Biochemist: The target is a PIN domain-containing protein from Alphaproteobacteria: MRCGVATSRPFFDTNVLVYLIASESARAQRSAAIMAAGGCVSVQVLNEFVSVTRRKQSLDWDAVEAWLDLFRSDLTVVPMTSETQARATAIARRRQINIYDATILAAAEQAGCDVVFTEDLQHGQVIGGLTIRNPFLDP

The starting binder is a nanobody: QVQLVETGGGLVQPGGSLRLSCTASGFTVEDYDMTWYRQAPGKQRELVAVIFAALNRTNYTDSVRGRFTISRDNTKNMVYLQMNSLKPEDTAVYYCNVQGNDSWGQGTQVTVSS

Backbone model:
């Protein structure tokens, strides 16, 4: 599935994917709902998914690979280039945010997204052409 | 406490079918990703099938794709593995599990032999 031009084009931060592992049913259902029409993640988000689920949720490698297969099938995976990194550092400096959040924004820009779903930035904030939304605030 | 009891294994001829059952207690299977693993003699335990709770999706290791089907019955709090077109290389002890649980049940032996 590809990010479309005619409708909202969401980018998903790592925790959106991590909550799908059903440690809390309400958050898992919310993540599934916002991902239903597809969207984008970056290679960094997938790597962070591996790191978090291996370390904090003790998933074995077979289980992690099964999830990654699903994500690669259902989502557009944005490649990470030196241009992406250069843009990320420019954002981090200008906005005074950490490099990992800035890289999420850079990758979302690269993919032509208009919304970033994350818990790590202020809900409702607009950064460049990206609207930040925390999908886990009280429904 | 989490408990998982596997049943339904047995001896079957190549090409045959078996249905494995997993009875779960201490949690609700509907709310968690449920898995089947297998371990053949001298091999590492490997994932066979998973049912993803939030997405209502399934996935399988390549060697069983198209032959095995994972499913669940939320009213009985059970998970199943329907195994069709069985091959000698499917011979193993089969275990079900829930994500995040380090305790394994006794498993159920499946032997595929002529």
């Amino acid at each position: 599935m590809r990010c479309g031009v005619a409708t909202s084009r969401p980018f998903f931060d790592t925790n959106v994917l991590v909550y799908l592992i059903a440690s809390e049913s309400a958050r898992a259902q919310r993540s599934a709902a916002i991902m239903a029409a597809g969207g984008c993640v970056s290679v960094q988000v997938l790597n962070e998914f591996v790191s978090v689920t291996r370390r904090k949720q003790s998933l074995d490698w077979d289980a992690v690979e099964a999830w990654l297969d699903l994500f690669r099938s259902d989502l557009t995976v944005v490649p990470m280039t030196s241009e992406t990194q250069a843009r990320a550092t420019a954002i981090a400096r200008r906005r005074q945010i950490n490099i990992y959040d800035a890289t999420i924004l850079a990758a979302a820009e690269q993919a032509g997204c208009d919304v970033v779903f994350t818990e790590d930035l202020q809900h409702g904030q607009v950064i460049g052409g990206l609207t930040i939304r925390n999908p886990f605030l009280d429904p | 406490q989490v408990q998982l009891v596997e049943t339904g294994g047995g001896l079957v001829q190549p090409g045959g079918s078996l249905r494995l059952s997993c009875t779960a207690s201490g949690f609700t299977v509907e709310d968690y990703d449920m898995t089947w693993y297998r371990q053949a003699p001298g091999k590492q335990r490997e994932l066979v099938a998973v049912i993803f709770a939030a997405l209502n999706r399934t996935n399988y290791t390549d060697s069983v794709r198209g032959r095995f089907t994972i499913s669940r019955d939320n009213t009985k709090n059970m998970v199943y593995l329907q195994m069709n077109s069985l091959k000698p290389e499917d011979t193993a002890v089969y275990y079900c599990n829930v994500q995040g649980n380090d305790s394994w049940g006794q498993g159920t032996q499946v032997t595929v032999s002529s």

With each chain numbered sequentially, how does it sit?

Structural biologist: CDR2 lies against the target's helices. Its Phe52 packs on Ala66, Trp67 and Leu70, Ala54 on Ala28, and Leu55 on Leu20, Ala32, Trp67 and Leu70. Its Arg57 rests on Leu70 and forms a salt bridge with Asp74, while Asn59 hydrogen-bonds to the Ala66 backbone. From the framework, Tyr37 and the Leu47 backbone hydrogen-bond to target Asp60 and Asp62, respectively. All structures and binding effects here are computed and would need experimental confirmation.

Biochemist: Does Leu55Ser + Arg57His in the binder leave predicted binding unchanged?

Structural biologist: No, it falls sharply, and no reliable pose emerges. Serine gives up leucine's hydrophobic bulk, while histidine, shorter than arginine and mostly neutral, is a poor partner for target Asp74. Either loss could be responsible.

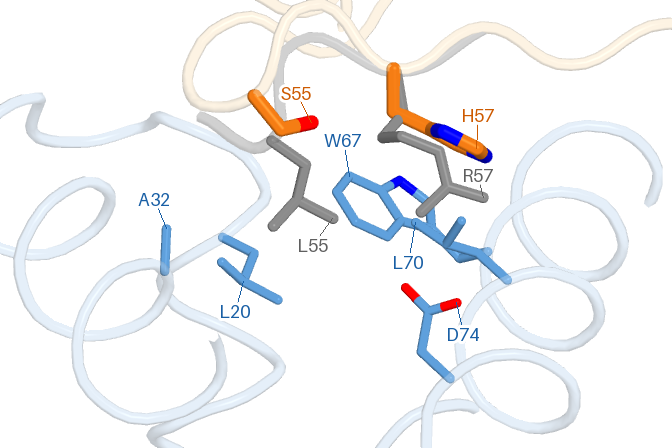
Leu55Ser + Arg57His laid onto the earlier pose near target Leu20, Trp67, Leu70 and Asp74, with old side chains gray, new ones orange and target residues blue. Here and below, any dashes link polar atoms that lie close in one sampled model; the text goes by what most predictions agree on, which may be fewer bonds.

Biochemist: Is Asp33Gly, in CDR1, expected to make the binder stick better?

Structural biologist: No, much worse, with no dependable pose. Asp33 only grazes target Leu20, Ile21 and Trp67, so lost contacts hardly explain it. Glycine may make the loop too flexible.

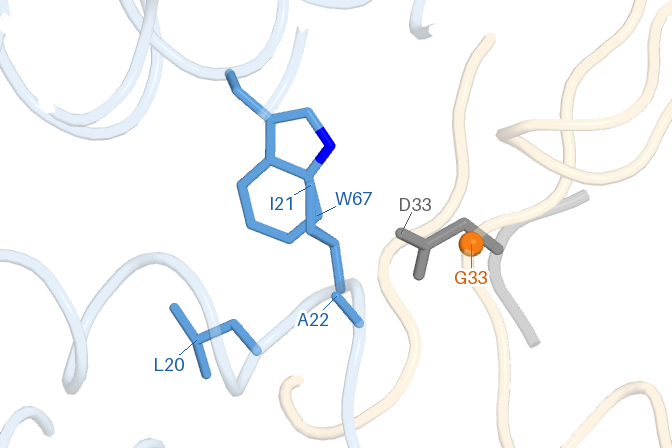
Asp33Gly beside target Leu20, Ile21, Ala22 and Trp67.

Biochemist: Does Asp31Leu + Arg57Lys leave predicted binding intact?

Structural biologist: Yes, and it improves it, making this variant the current lead. In CDR1, Asp31 has no persistent contact, whereas Leu31 forms a backbone-to-backbone hydrogen bond with target Glu24. Lys57 keeps arginine's contacts with target Leu70 and Asp74. Removing a negative charge near Glu24 may let the loop approach, though the edits' contributions cannot be separated.

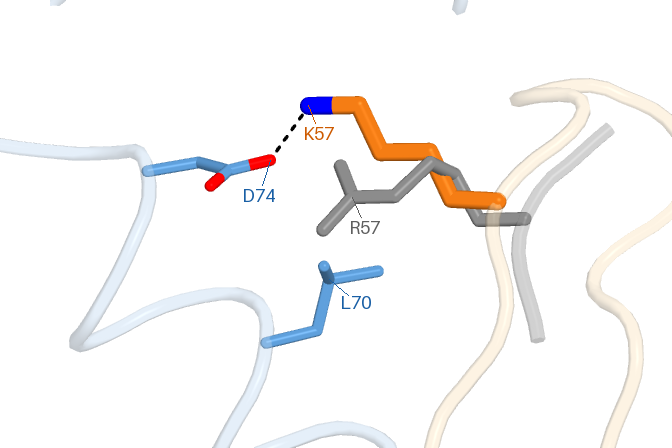
Arg57Lys with target Leu70 and Asp74.

Biochemist: Does the Phe52Tyr variant bind more tightly than the current lead in the predictions?

Structural biologist: No, far less tightly, and its placement becomes uncertain. The phenylalanine lies against target Ala66, Trp67 and Leu70, where an added hydroxyl probably finds neither room nor a polar partner.

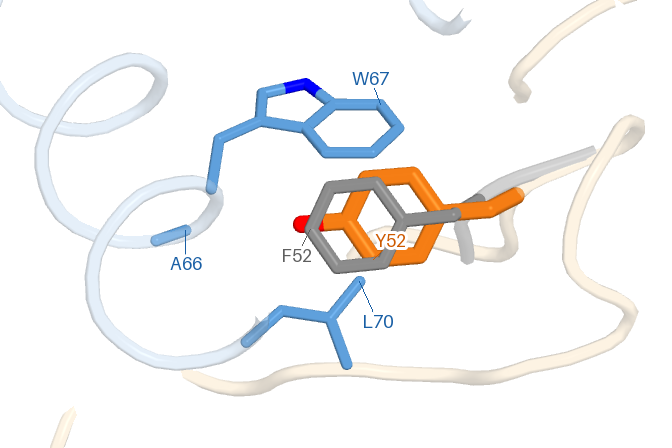
Phe52Tyr against target Ala66, Trp67 and Leu70.

Biochemist: Does Asn59Arg leave computed binding where it is?

Structural biologist: No, it goes up, and this becomes the current lead. In place of asparagine's bond to the target's Ala66 backbone, arginine packs on Asp69 and Leu70, forms salt bridges with Asp69 and Asp74, and hydrogen-bonds to Ser73. Its longer reach along this acidic helix plausibly helps. Binder Gln99 also gains packing on target Ala63 and a hydrogen bond to Trp67.

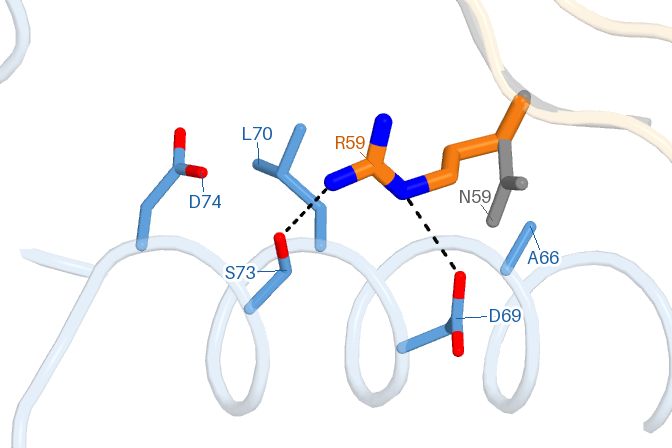
Asn59Arg with target Ala66, Asp69, Leu70, Ser73 and Asp74.

Biochemist: Should Asp33Ile + Phe52Trp give a better grip on the target?

Structural biologist: No, the predicted grip is far worse, with no convincing pose. Isoleucine cannot make the hydrogen bond that Asp33 now has with target Ser23, and tryptophan may be too large for phenylalanine's site. Either or both could be at fault.

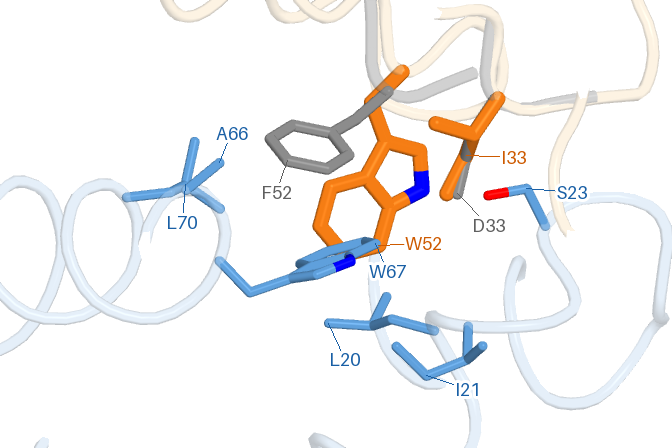
Asp33Ile + Phe52Trp laid onto the earlier pose near target Ile21, Ser23, Trp67 and Leu70.

Biochemist: Does modelled binding survive Gln99Leu, in CDR3, intact?

Structural biologist: No, it is impaired. Glutamine packs on target Leu59, Ala63 and Trp67 and hydrogen-bonds to that tryptophan. Leucine keeps only Ala63, and binder Ala54 also loses target Ala28. Even among hydrophobic neighbours, the polar amide seems to earn its place.

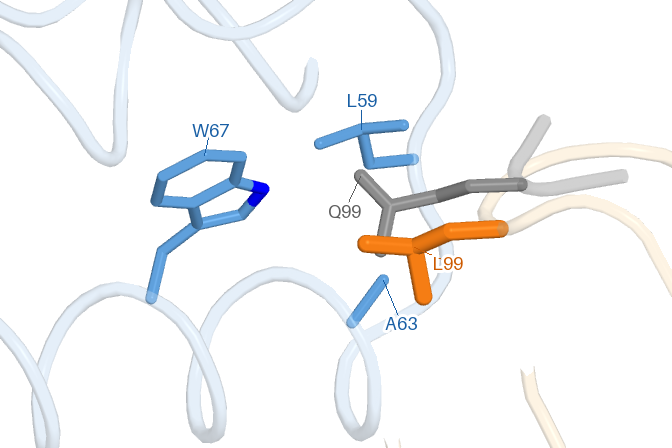
Gln99Leu with target Leu59, Ala63 and Trp67.

Biochemist: Is the Phe52Leu variant predicted to bind more tightly than the current lead?

Structural biologist: No, much less tightly, without a trustworthy pose. Leucine is hydrophobic too, but presumably cannot match the flat ring's fit against target Ala66, Trp67 and Leu70.

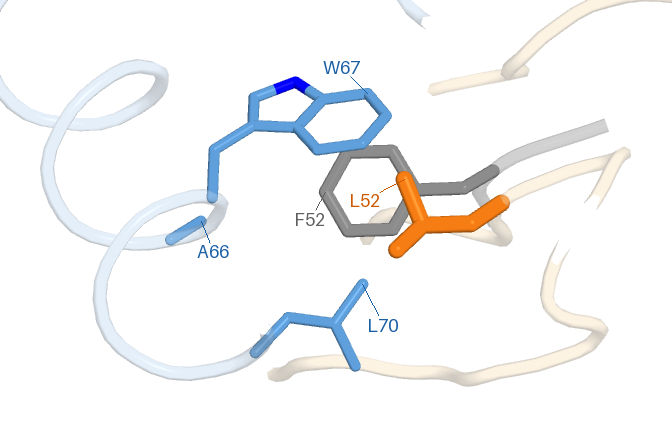
Phe52Leu beside target Ala66, Trp67 and Leu70.

Biochemist: Does Leu31His leave expected binding unchanged?

Structural biologist: Yes, about the same, so the current lead keeps leucine. Both residues pack on target Glu24 and share a backbone hydrogen bond with it. A main-chain bond can plausibly be made with quite different side chains.

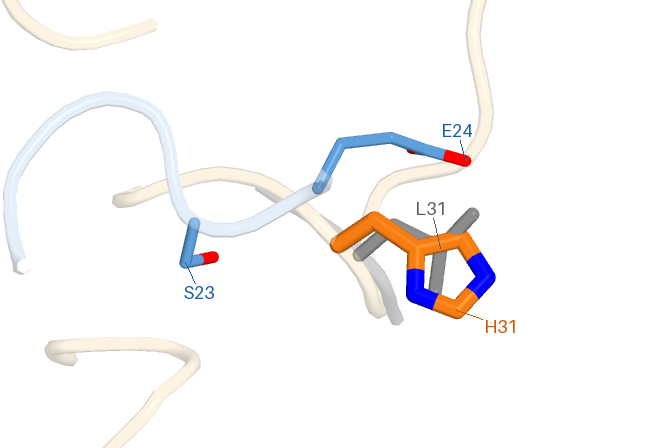
Leu31His next to target Ser23 and Glu24.

Biochemist: Does Leu31Ser + Leu55Trp make the binder stick better in the predictions?

Structural biologist: No, far worse. Ser31 loses its hold on target Glu24. Trp55 gives up leucine's contacts with target Leu20 and Trp67, instead hydrogen-bonding to the Ala32 backbone and packing on Ala32, Met35, Leu70, Phe71 and Asp74. Binder Tyr32 and Asp33 gain contacts, but Ala54 loses target Ala28 and Gln99 loses Ala63. The large ring may shift the binder, though serine could matter as much.

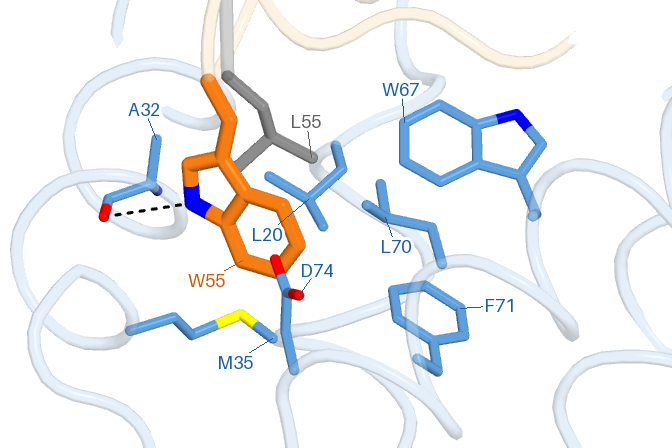
Leu55Trp among target Leu20, Ala32, Met35, Trp67, Leu70, Phe71 and Asp74.

Biochemist: Does Asp33Asn preserve predicted binding?

Structural biologist: Yes, and improves it, so it joins the current lead. Aspartate hydrogen-bonds to target Ser23. Asparagine holds Ser23 through its own backbone and adds hydrogen bonds to the backbone of target Leu20 and Ile21. The likely reason is that its amide can donate to carbonyls at the helix end, which a similarly sized carboxylate cannot.

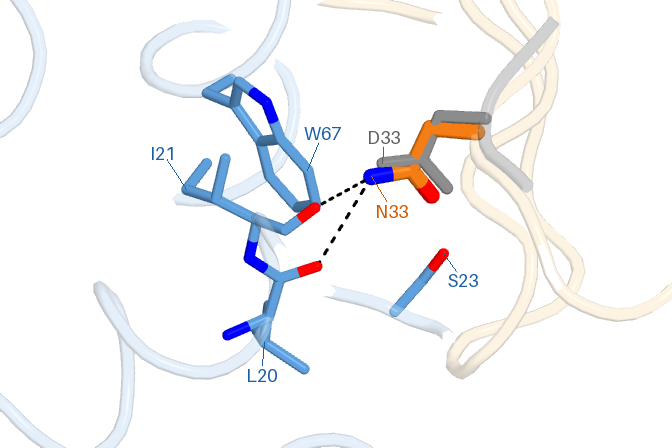
Asp33Asn with target Leu20, Ile21, Ser23 and Trp67.

Biochemist: Is the Leu31Arg + Asn33Phe variant a tighter binder than the current lead, as modelled?

Structural biologist: No, a far weaker one. Leu31's backbone bonds to target Ser23 and Glu24 go, and Arg31 merely brushes Ser25. Phe33 trades asparagine's hydrogen bonds for packing on target Ile21, Leu59, Ala63 and Trp67. Binder Arg59 also loses its bond to target Ser73. New hydrophobic contact apparently cannot make up for the lost polar network, though neither edit can be blamed alone.

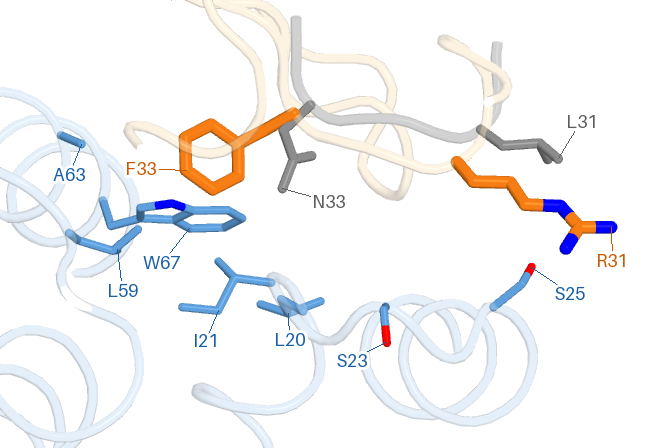
Leu31Arg + Asn33Phe near target Ile21, Ser23, Ser25, Leu59, Ala63 and Trp67.

Biochemist: Does Arg59Tyr leave predicted binding unchanged?

Structural biologist: Yes, roughly, and arginine stays. Tyrosine gives up the salt bridges to target Asp69 and Asp74, the Ser73 bond and the Leu70 contact. It packs on Ala66 and Asp69, while binder Asn33 gains contact with target Trp67. So positive charge seems optional here, and covering the helix with a large side chain may serve equally well.

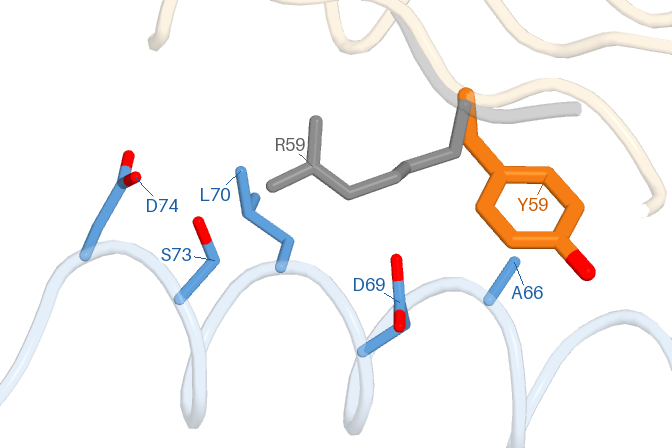
Arg59Tyr along target Ala66, Asp69, Leu70, Ser73 and Asp74.

Biochemist: Would Phe52Gly improve computed binding?

Structural biologist: No, it makes it much worse, and no pose is credible. Removing the side chain probably leaves a gap over target Ala66, Trp67 and Leu70.

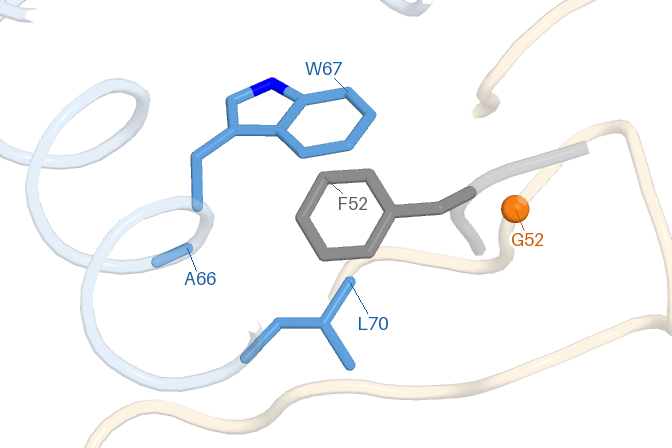
Phe52Gly laid onto the earlier pose by target Ala66, Trp67 and Leu70.

Biochemist: Is binding expected to stay intact with Phe52Ile?

Structural biologist: No, it weakens. Of the ring's target partners, isoleucine keeps only Trp67, suggesting that it underfills the site. The hydrogen bonds around target Ser23 rearrange, and binder Gln99 loses target Ala63. The contacts don't explain why isoleucine holds a pose when leucine does not.

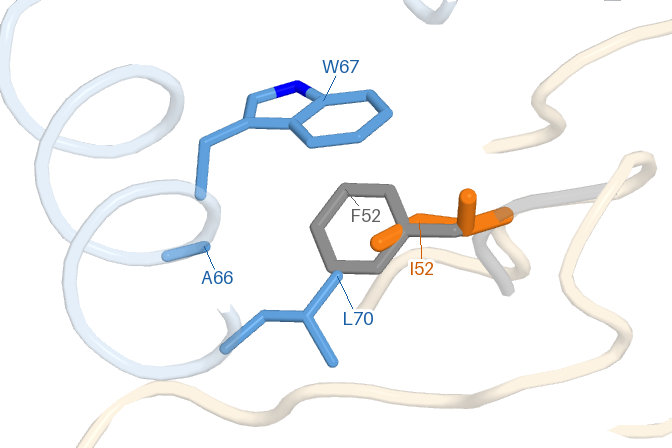
Phe52Ile facing target Ala66, Trp67 and Leu70.

Biochemist: Does the Leu31Ile + Leu55Val variant bind more tightly than the current lead in the predictions?

Structural biologist: No, about as tightly, so neither edit is kept. Ile31 retains leucine's contacts with target Ser23 and Glu24. Leu55 by now packs only on target Leu20 and Ala32, and the smaller valine reaches both.

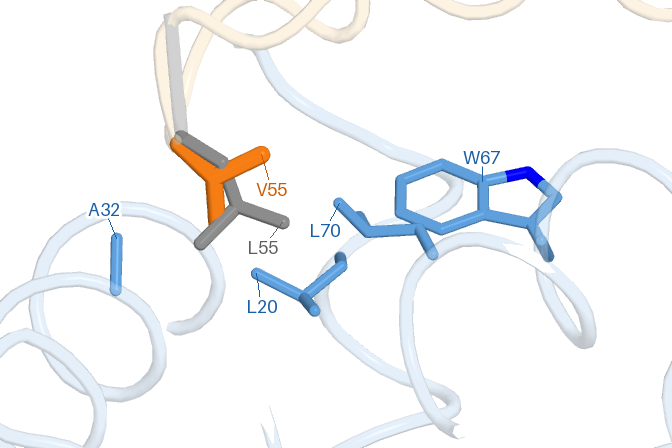
Leu55Val near target Leu20, Ala32, Trp67 and Leu70.

Biochemist: Which design comes out best overall?

Structural biologist: The one carrying Asp31Leu + Asp33Asn + Arg57Lys + Asn59Arg. It is predicted to bind far better than the start, with a confidently modelled interface.

Its sequence is: QVQLVETGGGLVQPGGSLRLSCTASGFTVELYNMTWYRQAPGKQRELVAVIFAALNKTRYTDSVRGRFTISRDNTKNMVYLQMNSLKPEDTAVYYCNVQGNDSWGQGTQVTVSS

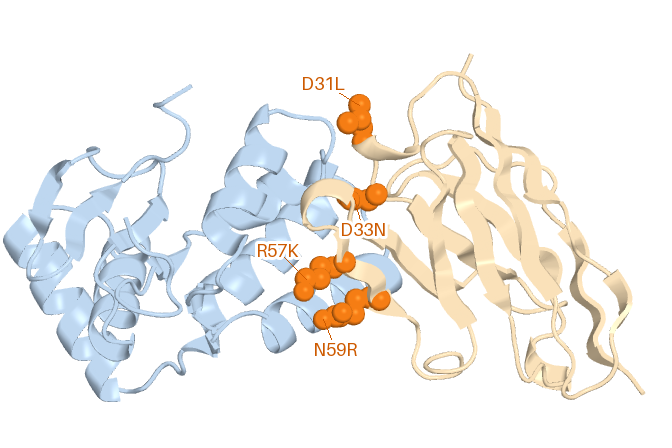
The whole final complex, with the target pale blue, the binder pale orange and side chains that differ from the start as orange spheres.

Biochemist: What does this target want from a binder?

Structural biologist: The predictions favor a well-fitted hydrophobic centre with polar contacts around it. Binder position 52 needs phenylalanine against target Ala66, Trp67 and Leu70, since larger, smaller and hydroxylated replacements all fare worse. Position 55 suits leucine or valine against target Leu20 and Ala32.

Around that centre, they favor binder Asn33 for the backbone of target Leu20 and Ile21, and leucine, isoleucine or histidine at binder position 31, beside target Glu24. Along the acidic helix, binder position 57 takes lysine or arginine for target Asp74, and position 59 a large residue, arginine or tyrosine. Binder Gln99 hydrogen-bonds to target Trp67, while framework Tyr37 and Leu47, never varied, hold target Asp60 and Asp62.

They disfavor glycine at binder position 33 and swapping the amides at 33 and 99 for hydrophobic groups. Serine or tryptophan at 55, histidine at 57 and serine or arginine at 31 also warrant caution, although the evidence against these, and against hydrophobic groups at 33, comes only from paired edits.